# Side-chain substitutions in a minibinder directed at methionine–tRNA ligase

A loop methionine, flanked by a leucine and a glycine, marked the site on methionine–tRNA ligase examined here. Beside it lay a polar, lysine-rich loop. Variants of an 88-residue helical minibinder were ranked against this surface. Every structure and binding outcome described here was predicted computationally, and none was measured.

Target sequence: MITIEDFVKVELKTGKVLEAQRVEKSNKLIVMKVDTGEERQIVAGIGKAYTPEELVGRTIVVVTNLEPAKLMGVESNGMLLAASDEEGNLAVITPEKEIKAGARVK

Starting binder sequence: SNPEAERIAKEALKNVRTAEQLRGVAQELADKFIALIKRQGKNVVEDVFKELADAAYDLQIRYPSIKDEDVEEFLEEVERIVNKAVNQ

Predicted starting complex, target first:
């Protein structure tokens, strides 16, 4: 069990996907340029559920205060939120209503 | 994509939690991929390596002691063994 003080340490923002492409040596990794109030590169393992084309223009939810990571040699500066179930279905988390990029999620 | 390659990679890596353990499974995994490629044809080699890369990437995310360079070295070793066997 965590406290609200633990949760508020995680910085969550909405992000608009500006560009997306597959990572060449991977079936799962998609690299995206995302506007979260500032542009950042996000790498996510959603490529078996999504094409790059259907991601462009979509608003997602991003953890923006993670340490930078490298994934198969590609830098990632944040993490998108996605739900998966035990049947292997995967869904990217998105705002139910339209909202600007870079809005704080709490 | 190659479902059998995905299954082979996931099974071989399921107990790997460190870079040393990762290096330790390279030869056995390569042998299984060689057998798979001989059954399915050389045209599946790229898909086989992509399934391996995806499985190794999942380990890197799950176990922080496994760094990006450890995964790259591992993938290069498996690819070297496989390519040598299937291209001769």
């Amino acid at each position: 069990m965590i406290t609200i003080e633990d949760f508020v340490k995680v910085e969550l923002k909405t992000g608009k996907v500006l560009e997306a492409q597959r990572v060449e040596k991977s079936n799962k990794l998609i690299v995206m340029k995302v506007d979260t109030g500032e542009e950042r590169q996000i790498v996510a393992g959603i490529g078996k559920a999504y094409t790059p084309e259907e991601l462009v223009g979509r608003t997602i939810v991003v953890v923006t205060n993670l340490e930078p990571a490298k994934l198969m040699g590609v830098e990632s500066n944040g993490m998108l939120l996605a739900a998966s179930d035990e049947e292997g279905n995967l869904a990217v988390i998105t705002p139910e209503k339209e909202i600007k990029a870079g809005a704080r999620v709490k | 994509s190659n479902p059998e390659a995905e299954r082979i990679a996931k099974e071989a890596l399921k107990n790997v939690r460190t870079a040393e353990q990762l290096r330790g499974v390279a030869q056995e995994l390569a042998d299984k991929f060689i057998a798979l490629i001989k059954r399915q044809g050389k045209n599946v080699v790229e898909d086989v390596f992509k399934e391996l890369a995806d499985a190794a990437y999942d380990l890197q995310i799950r176990y922080p002691s496994i760094k990006d360079e450890d995964v790259e070295e591992f993938l290069e070793e498996v690819e070297r063994i496989v390519n040598k066997a299937v291209n001769q």

In the starting model, binder helix 3 ran across the target's Lys25–Leu29 loop and its Lys70–Gly73 segment. Helix 4 met the latter through Asp68, and Glu6 of helix 1 paired with target Lys48. Each design was built from, and compared with, the best sequence up to that point, termed the baseline. All substitutions refer to the binder.

## The contact face of helix 3

Against the starting baseline, S1Y+E51Y+I61M likely lost on predicted binding. Binder Glu51 had formed a hydrogen bond to target Asn27 and a salt bridge to target Lys48. Further along helix 3, Ile61 had rested on target Leu71, while the binder's terminal Ser1 only grazed target Asn27. The variant could not be placed reliably. Removing a charge pair may have contributed, but the substitutions were not tested separately.

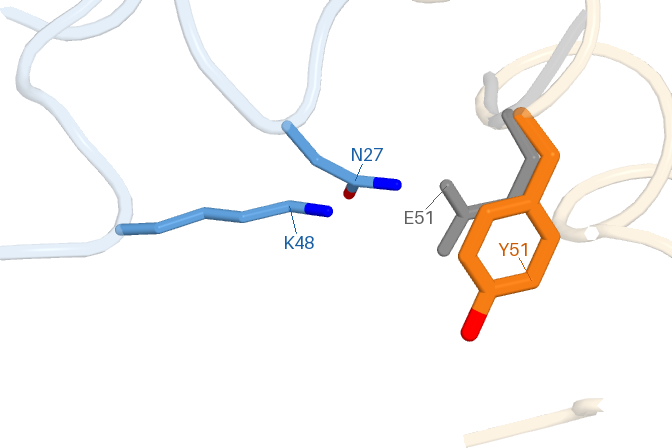
E51Y beside target Asn27 and Lys48, with the old side chain in gray, the new one in orange and target residues in blue. The close-ups each come from a single predicted structure, whose polar contacts are dashed; the text counts only contacts that most of the models share.

According to the structural model, D54W decreased binding to the target. Binder Asp54 had nestled against the polar loop, hydrogen bonding to target Ser26 and to the backbone of Asn27 and Lys28. No dependable arrangement emerged with tryptophan, whose bulky ring presumably could neither fit that space nor accept hydrogen bonds as a carboxylate does.

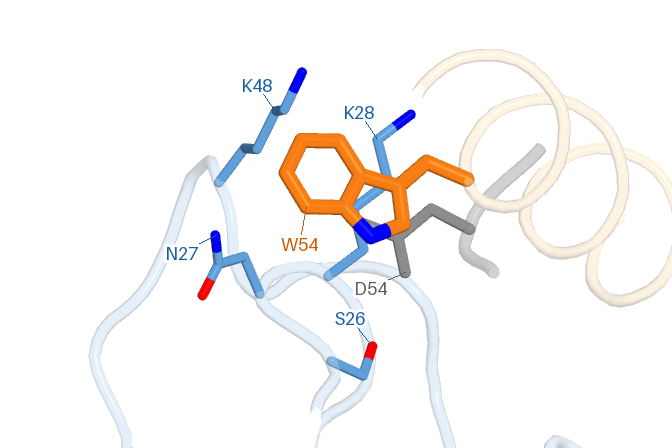
D54W with target Ser26, Asn27, Lys28 and Lys48.

In terms of predicted binding, A53K+D54T+Q60D was a step backward from the baseline. Besides removing Asp54, it replaced binder Ala53, which had lain against target Met72, and binder Gln60, which had hydrogen bonded to the backbone of target Lys70. The resulting complex was too uncertain to interpret, and the loss could not be assigned to any one position.

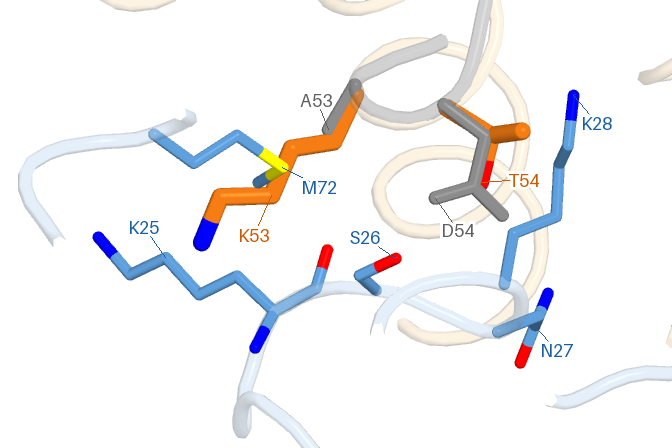
D54T and A53K, superimposed on the baseline's pose, with target Lys25 through Lys28 and Met72.

According to the prediction, Y57I made the binder far better at holding the target. Binder Tyr57 had contacted target Leu29 and Leu71, whereas isoleucine contacted Leu29 and Met72. Helix 4 also became more involved: Asp68 met target Leu71, Glu72 hydrogen bonded to the backbone of target Gly73, and Leu75 reached target Met72. Binder Asp54 gave up its packing against target Ser26. The smaller side chain may have let helix 4 settle closer in this background. This design became the baseline.

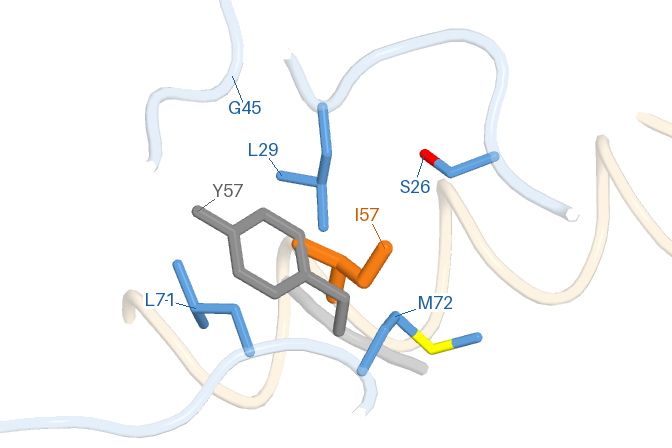
Y57I among target Ser26, Leu29, Gly45, Leu71 and Met72.

## The target's lysine-rich loop

Per the model, D54T probably lowered affinity for the target by a large margin. In the new baseline, binder Asp54 made a salt bridge to target Lys48 in addition to its hydrogen bonds with the loop. With threonine, the binder had no well-defined position. This short, branched, neutral side chain probably lacked both the reach and the charge of the carboxylate.

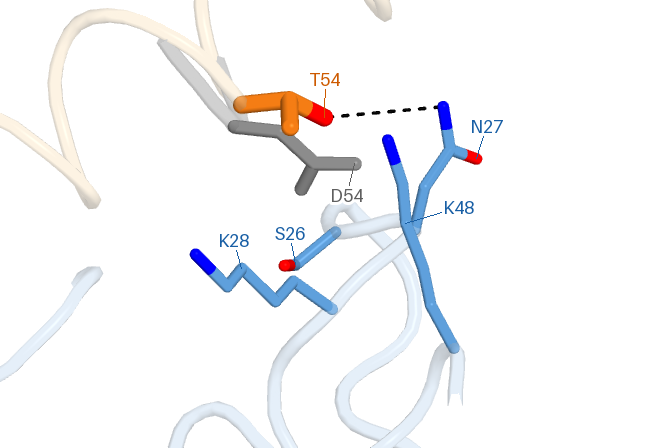
D54T with target Ser26, Asn27, Lys28 and Lys48.

Against the baseline, D58N likely lost on computed binding. The salt bridge from binder Asp58, on helix 3, to target Lys28 became a hydrogen bond. Because asparagine is close to aspartate in size and still reached the lysine, the result suggested that the negative charge itself was useful.

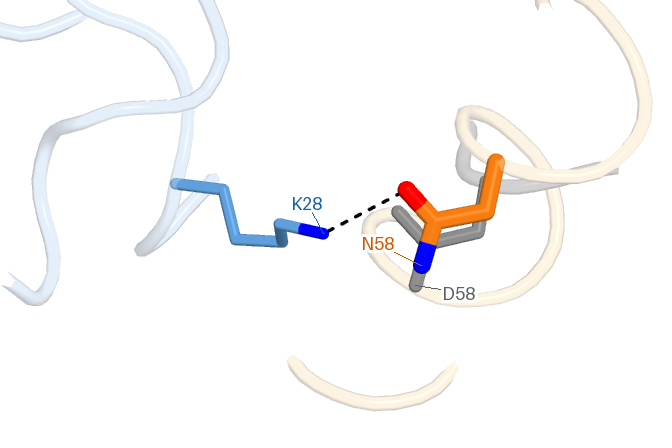
D58N beside target Lys28.

According to the structural model, K50Q decreased binding to the target. At this helix 3 position, lysine and glutamine both lay against target Lys25 and Asn27. The contacts did not explain the difference.

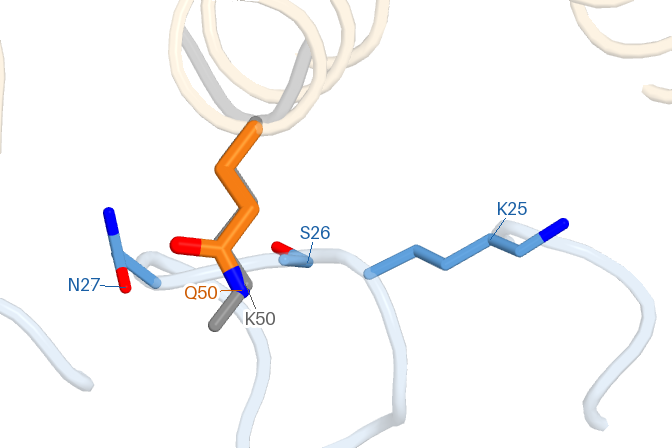
K50Q with target Lys25, Ser26 and Asn27.

## The surface around target Met72

In terms of predicted binding, E72M was an improvement over the baseline. Binder Glu72, on helix 4, had hydrogen bonded to the backbone of target Gly73. The new methionine instead leaned on target Met72, which shares its number by coincidence. Covering that nonpolar side chain with another was plausibly worth more than a polar contact in competition with water. The substitution was carried forward alongside Y57I.

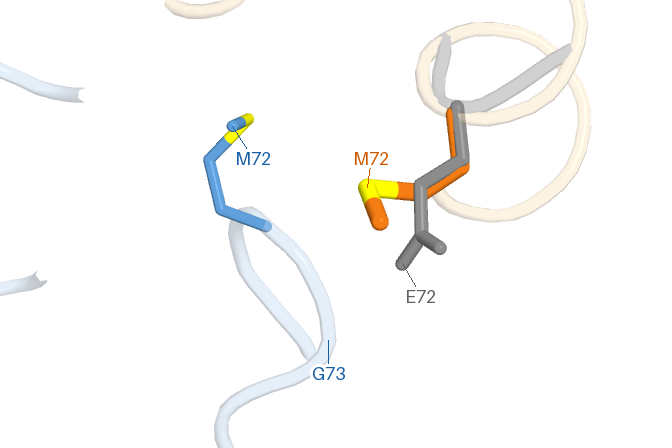
Binder substitution E72M beside target Met72 and Gly73.

According to the prediction, A53G made the binder worse at holding the target. Binder Ala53 had sat against target Met72, but glycine only brushed that residue and target Lys25. Binder Leu75 also lost contact with target Met72, although binder Glu79 gained a salt bridge to target Lys25. Thinner packing around the methionine was a likely cause, with no added bulk nearby to make up for the missing methyl group.

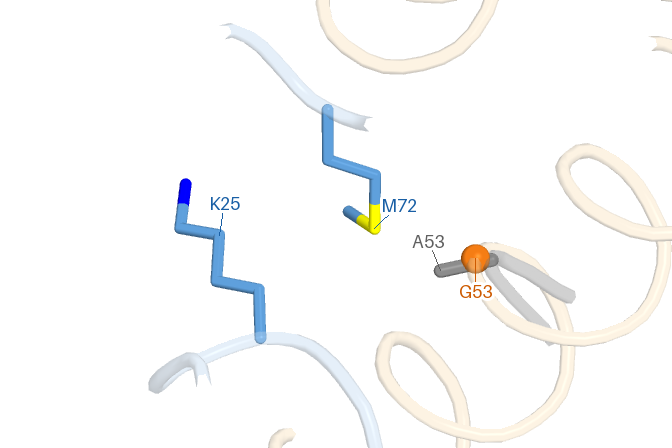
A53G with target Lys25 and Met72.

Per the model, A56L probably did not alter affinity for the target. Neither alanine nor leucine made a persistent target contact from this helix 3 position. Contacts from binder Glu6, Lys50 and Leu75 to target Lys48, Lys25 and Met72, respectively, disappeared without an evident net cost. The baseline was kept.

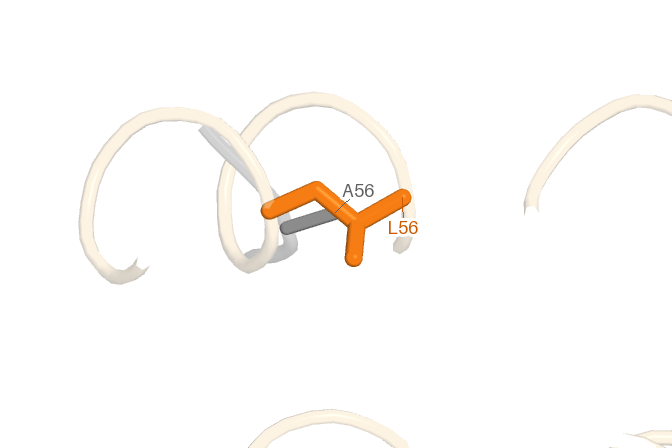
A56L, with no target residue near enough to be shown.

## Acidic residues facing target Lys28 and Lys48

Against the baseline, D58W likely lost on modelled binding. Tryptophan gave up the salt bridge between binder Asp58 and target Lys28 and found no lasting contact in exchange. The pairing of binder Glu6 with target Lys48 also lapsed. Like the asparagine variant, this design pointed to a preference for an acid at position 58.

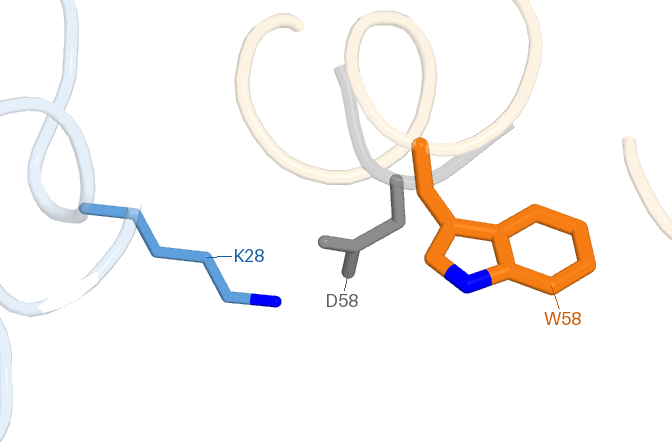
D58W beside target Lys28.

According to the structural model, E6D+D54I+I61L greatly decreased binding to the target. In the baseline, binder Glu6 paired with target Lys48, Asp54 engaged the polar loop, and Ile61 made only marginal contact with target Leu71. The variant yielded no trustworthy complex. Isoleucine's side chain cannot form hydrogen bonds, which made D54I the likeliest cause given the earlier single substitutions, although this design did not isolate it.

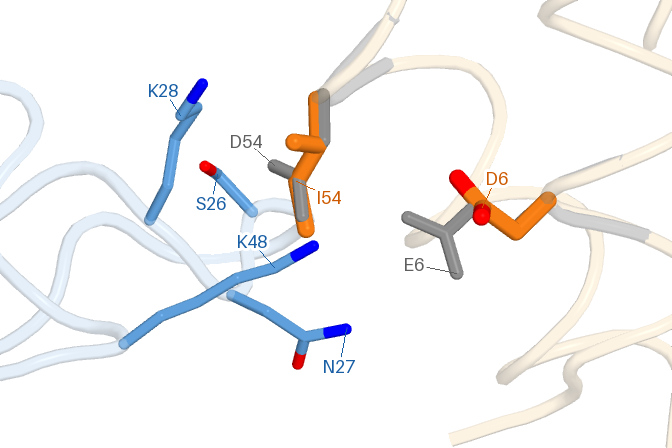
D54I and E6D, superimposed on the baseline's pose, with target Ser26, Asn27, Lys28 and Lys48.

In terms of predicted binding, D54N was a large step backward from the baseline. Asparagine hydrogen bonded to target Ser26 and Asn27 and touched Lys28, but it lacked aspartate's bonds to the backbone of Asn27 and Lys28. Binder Lys50 also parted from target Lys25 and Asn27. An amide exchanges an acceptor oxygen for a donor group and carries no charge, which probably suited a site lined by backbone NH groups and lysines less well.

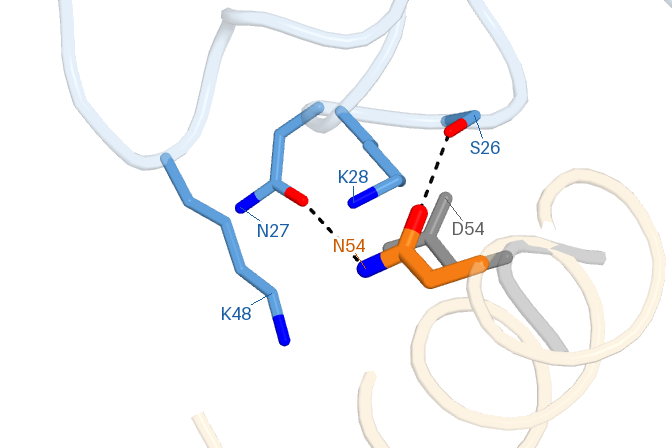
D54N with target Ser26, Asn27, Lys28 and Lys48.

## The middle of helix 3

According to the prediction, A53G+A56L+I57Y made the binder better at holding the target. Binder Gly53 only skimmed target Lys25 and Met72, but Leu56 now pressed against that methionine, which Ala56 had not reached. Where Ile57 had met target Leu29 and Met72, the restored tyrosine covered Leu29, Gly45 and Leu71. Binder Lys50 and Asp54 gained packing against target Ser26, and Asp54 added a hydrogen bond to target Asn27. Contacts from binder Glu6, Asp68 and Leu75 to target Lys48, Leu71 and Met72, respectively, were lost.

Separately, A53G had been unfavorable and A56L neutral, and tyrosine had ranked far below isoleucine in the starting sequence. These positions therefore appeared to depend on their neighbors. Glycine may have allowed a shift that brought leucine to the target and accommodated tyrosine, but no single substitution could be credited. All three entered the baseline, which retained E72M.

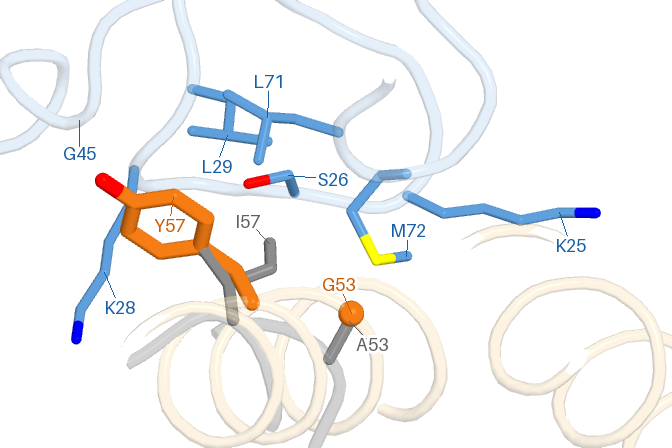
I57Y and A53G with nearby target residues, including Lys25, Leu29, Gly45, Leu71 and Met72.

Per the model, D54N probably lowered affinity for the target in this new background. This time asparagine preserved the hydrogen bonds, including those to the loop backbone, but no longer fitted closely against target Ser26 and Asn27. Binder Lys50 lost contact with target Lys25 and Ser26. A decline despite intact hydrogen bonds supported a role for the aspartate's charge.

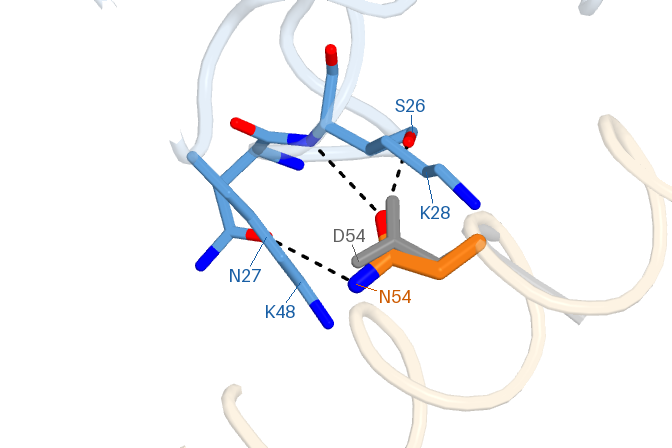
D54N in the updated baseline, with target Ser26, Asn27, Lys28 and Lys48.

## The target's Lys70–Gly73 segment

Against the baseline, V45A+Y57F+D68A likely lost heavily on predicted binding. Binder position 45 made no stable target contact with either residue, and Phe57 kept tyrosine's contacts with target Leu29, Gly45 and Leu71. Binder Ala68 still touched target Lys70 but lacked aspartate's hydrogen bonds to the backbone of target Met72 and Gly73. A hydrogen bond from binder Asp54 to target Asn27 and packing between binder Gln60 and target Leu71 also disappeared. The contacts pointed toward D68A, without excluding a role for the tyrosine hydroxyl or the valine.

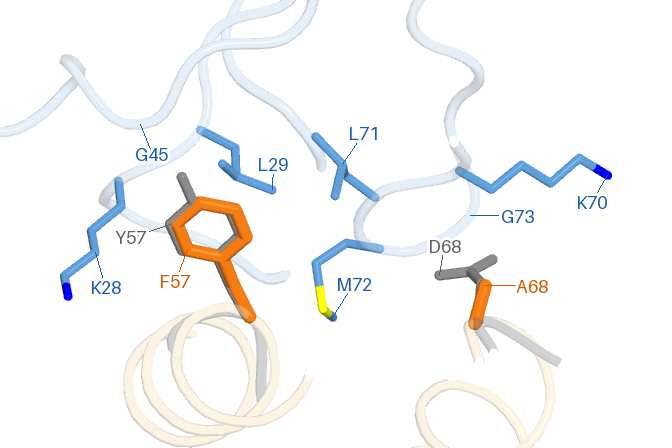
Y57F and D68A with target Lys28, Leu29, Gly45 and Lys70 through Gly73.

According to the structural model, K50H+G53Q+D68M sharply decreased binding to the target. Binder Lys50 had lain along target Lys25, Ser26 and Asn27, Gly53 had sat near target Lys25 and Met72, and Asp68 had bonded to the backbone of target Met72 and Gly73. The variant's placement was unresolved. Methionine could not have reproduced those hydrogen bonds, and glutamine may have crowded the interface, but the individual effects remained unknown.

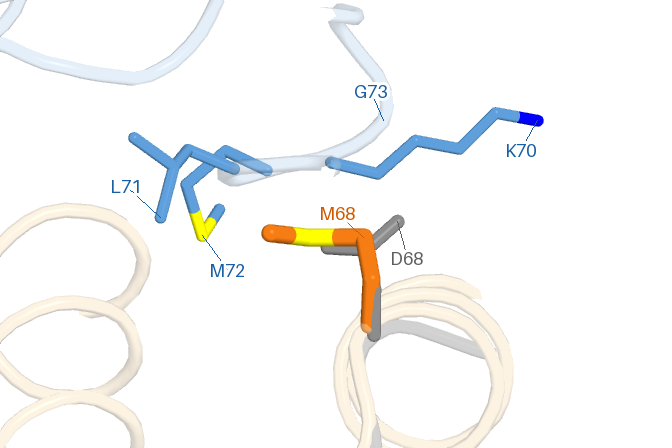
D68M, superimposed on the baseline's pose, with target Lys70, Leu71, Met72 and Gly73.

In terms of computed binding, I61N was a step backward from the baseline. Binder Ile61 had made only light contact with target Leu71. Asparagine held no consistent contact, and neighboring Gln60 also lost its packing against that leucine. The isoleucine may have sheltered the edge of the nonpolar patch or supported helix 3 better than asparagine did.

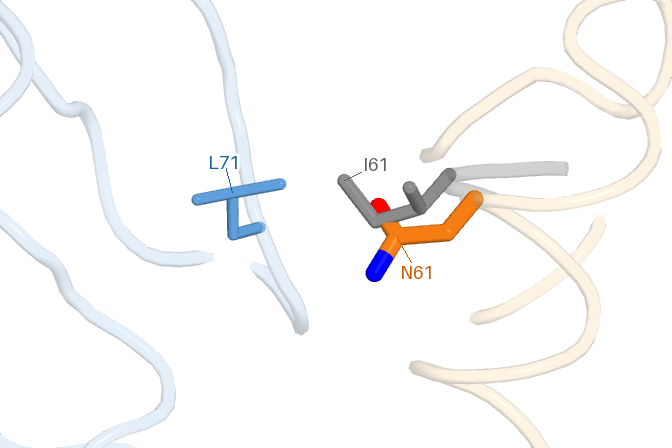
I61N beside target Leu71.

## The interface as a whole

The best design carried A53G+A56L+E72M relative to the start, with position 57 returned to tyrosine. It ranked far above the starting sequence in predicted binding, and its interface was modelled with confidence.

Final binder sequence: SNPEAERIAKEALKNVRTAEQLRGVAQELADKFIALIKRQGKNVVEDVFKELGDALYDLQIRYPSIKDEDVMEFLEEVERIVNKAVNQ

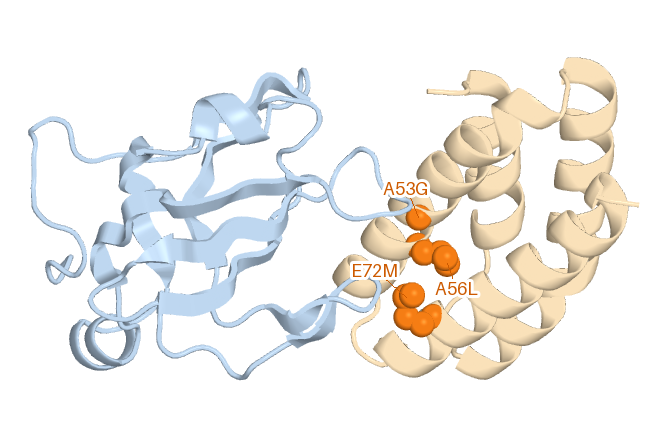
The final complex, with the target in pale blue, the binder in pale orange and side chains that differ from the start as orange spheres.

The predictions favored a binder that placed carboxylates on either side of a nonpolar patch. The clearest preference was for aspartate at binder position 54, hydrogen bonded to target Ser26 and the Asn27–Lys28 backbone. Every design that replaced it ranked lower, even with asparagine. Position 58 favored an acid opposite target Lys28. Across the site, binder Asp68 engaged the backbone of target Met72 and Gly73, although its importance was inferred only from combined substitutions.

Between these polar anchors, the models favored covering target Leu29, Leu71 and Met72. Methionine at binder position 72 helped on its own, whereas positions 53, 56 and 57 were best chosen together: isoleucine suited position 57 alongside two alanines, but Gly53, Leu56 and Tyr57 ranked higher as a set. At the margins, lysine was preferred to glutamine at position 50, and isoleucine to asparagine at position 61. The changes to avoid, on these predictions, were neutral or bulky replacements for the interface aspartates and removal of packing around target Met72 without another side chain to supply it.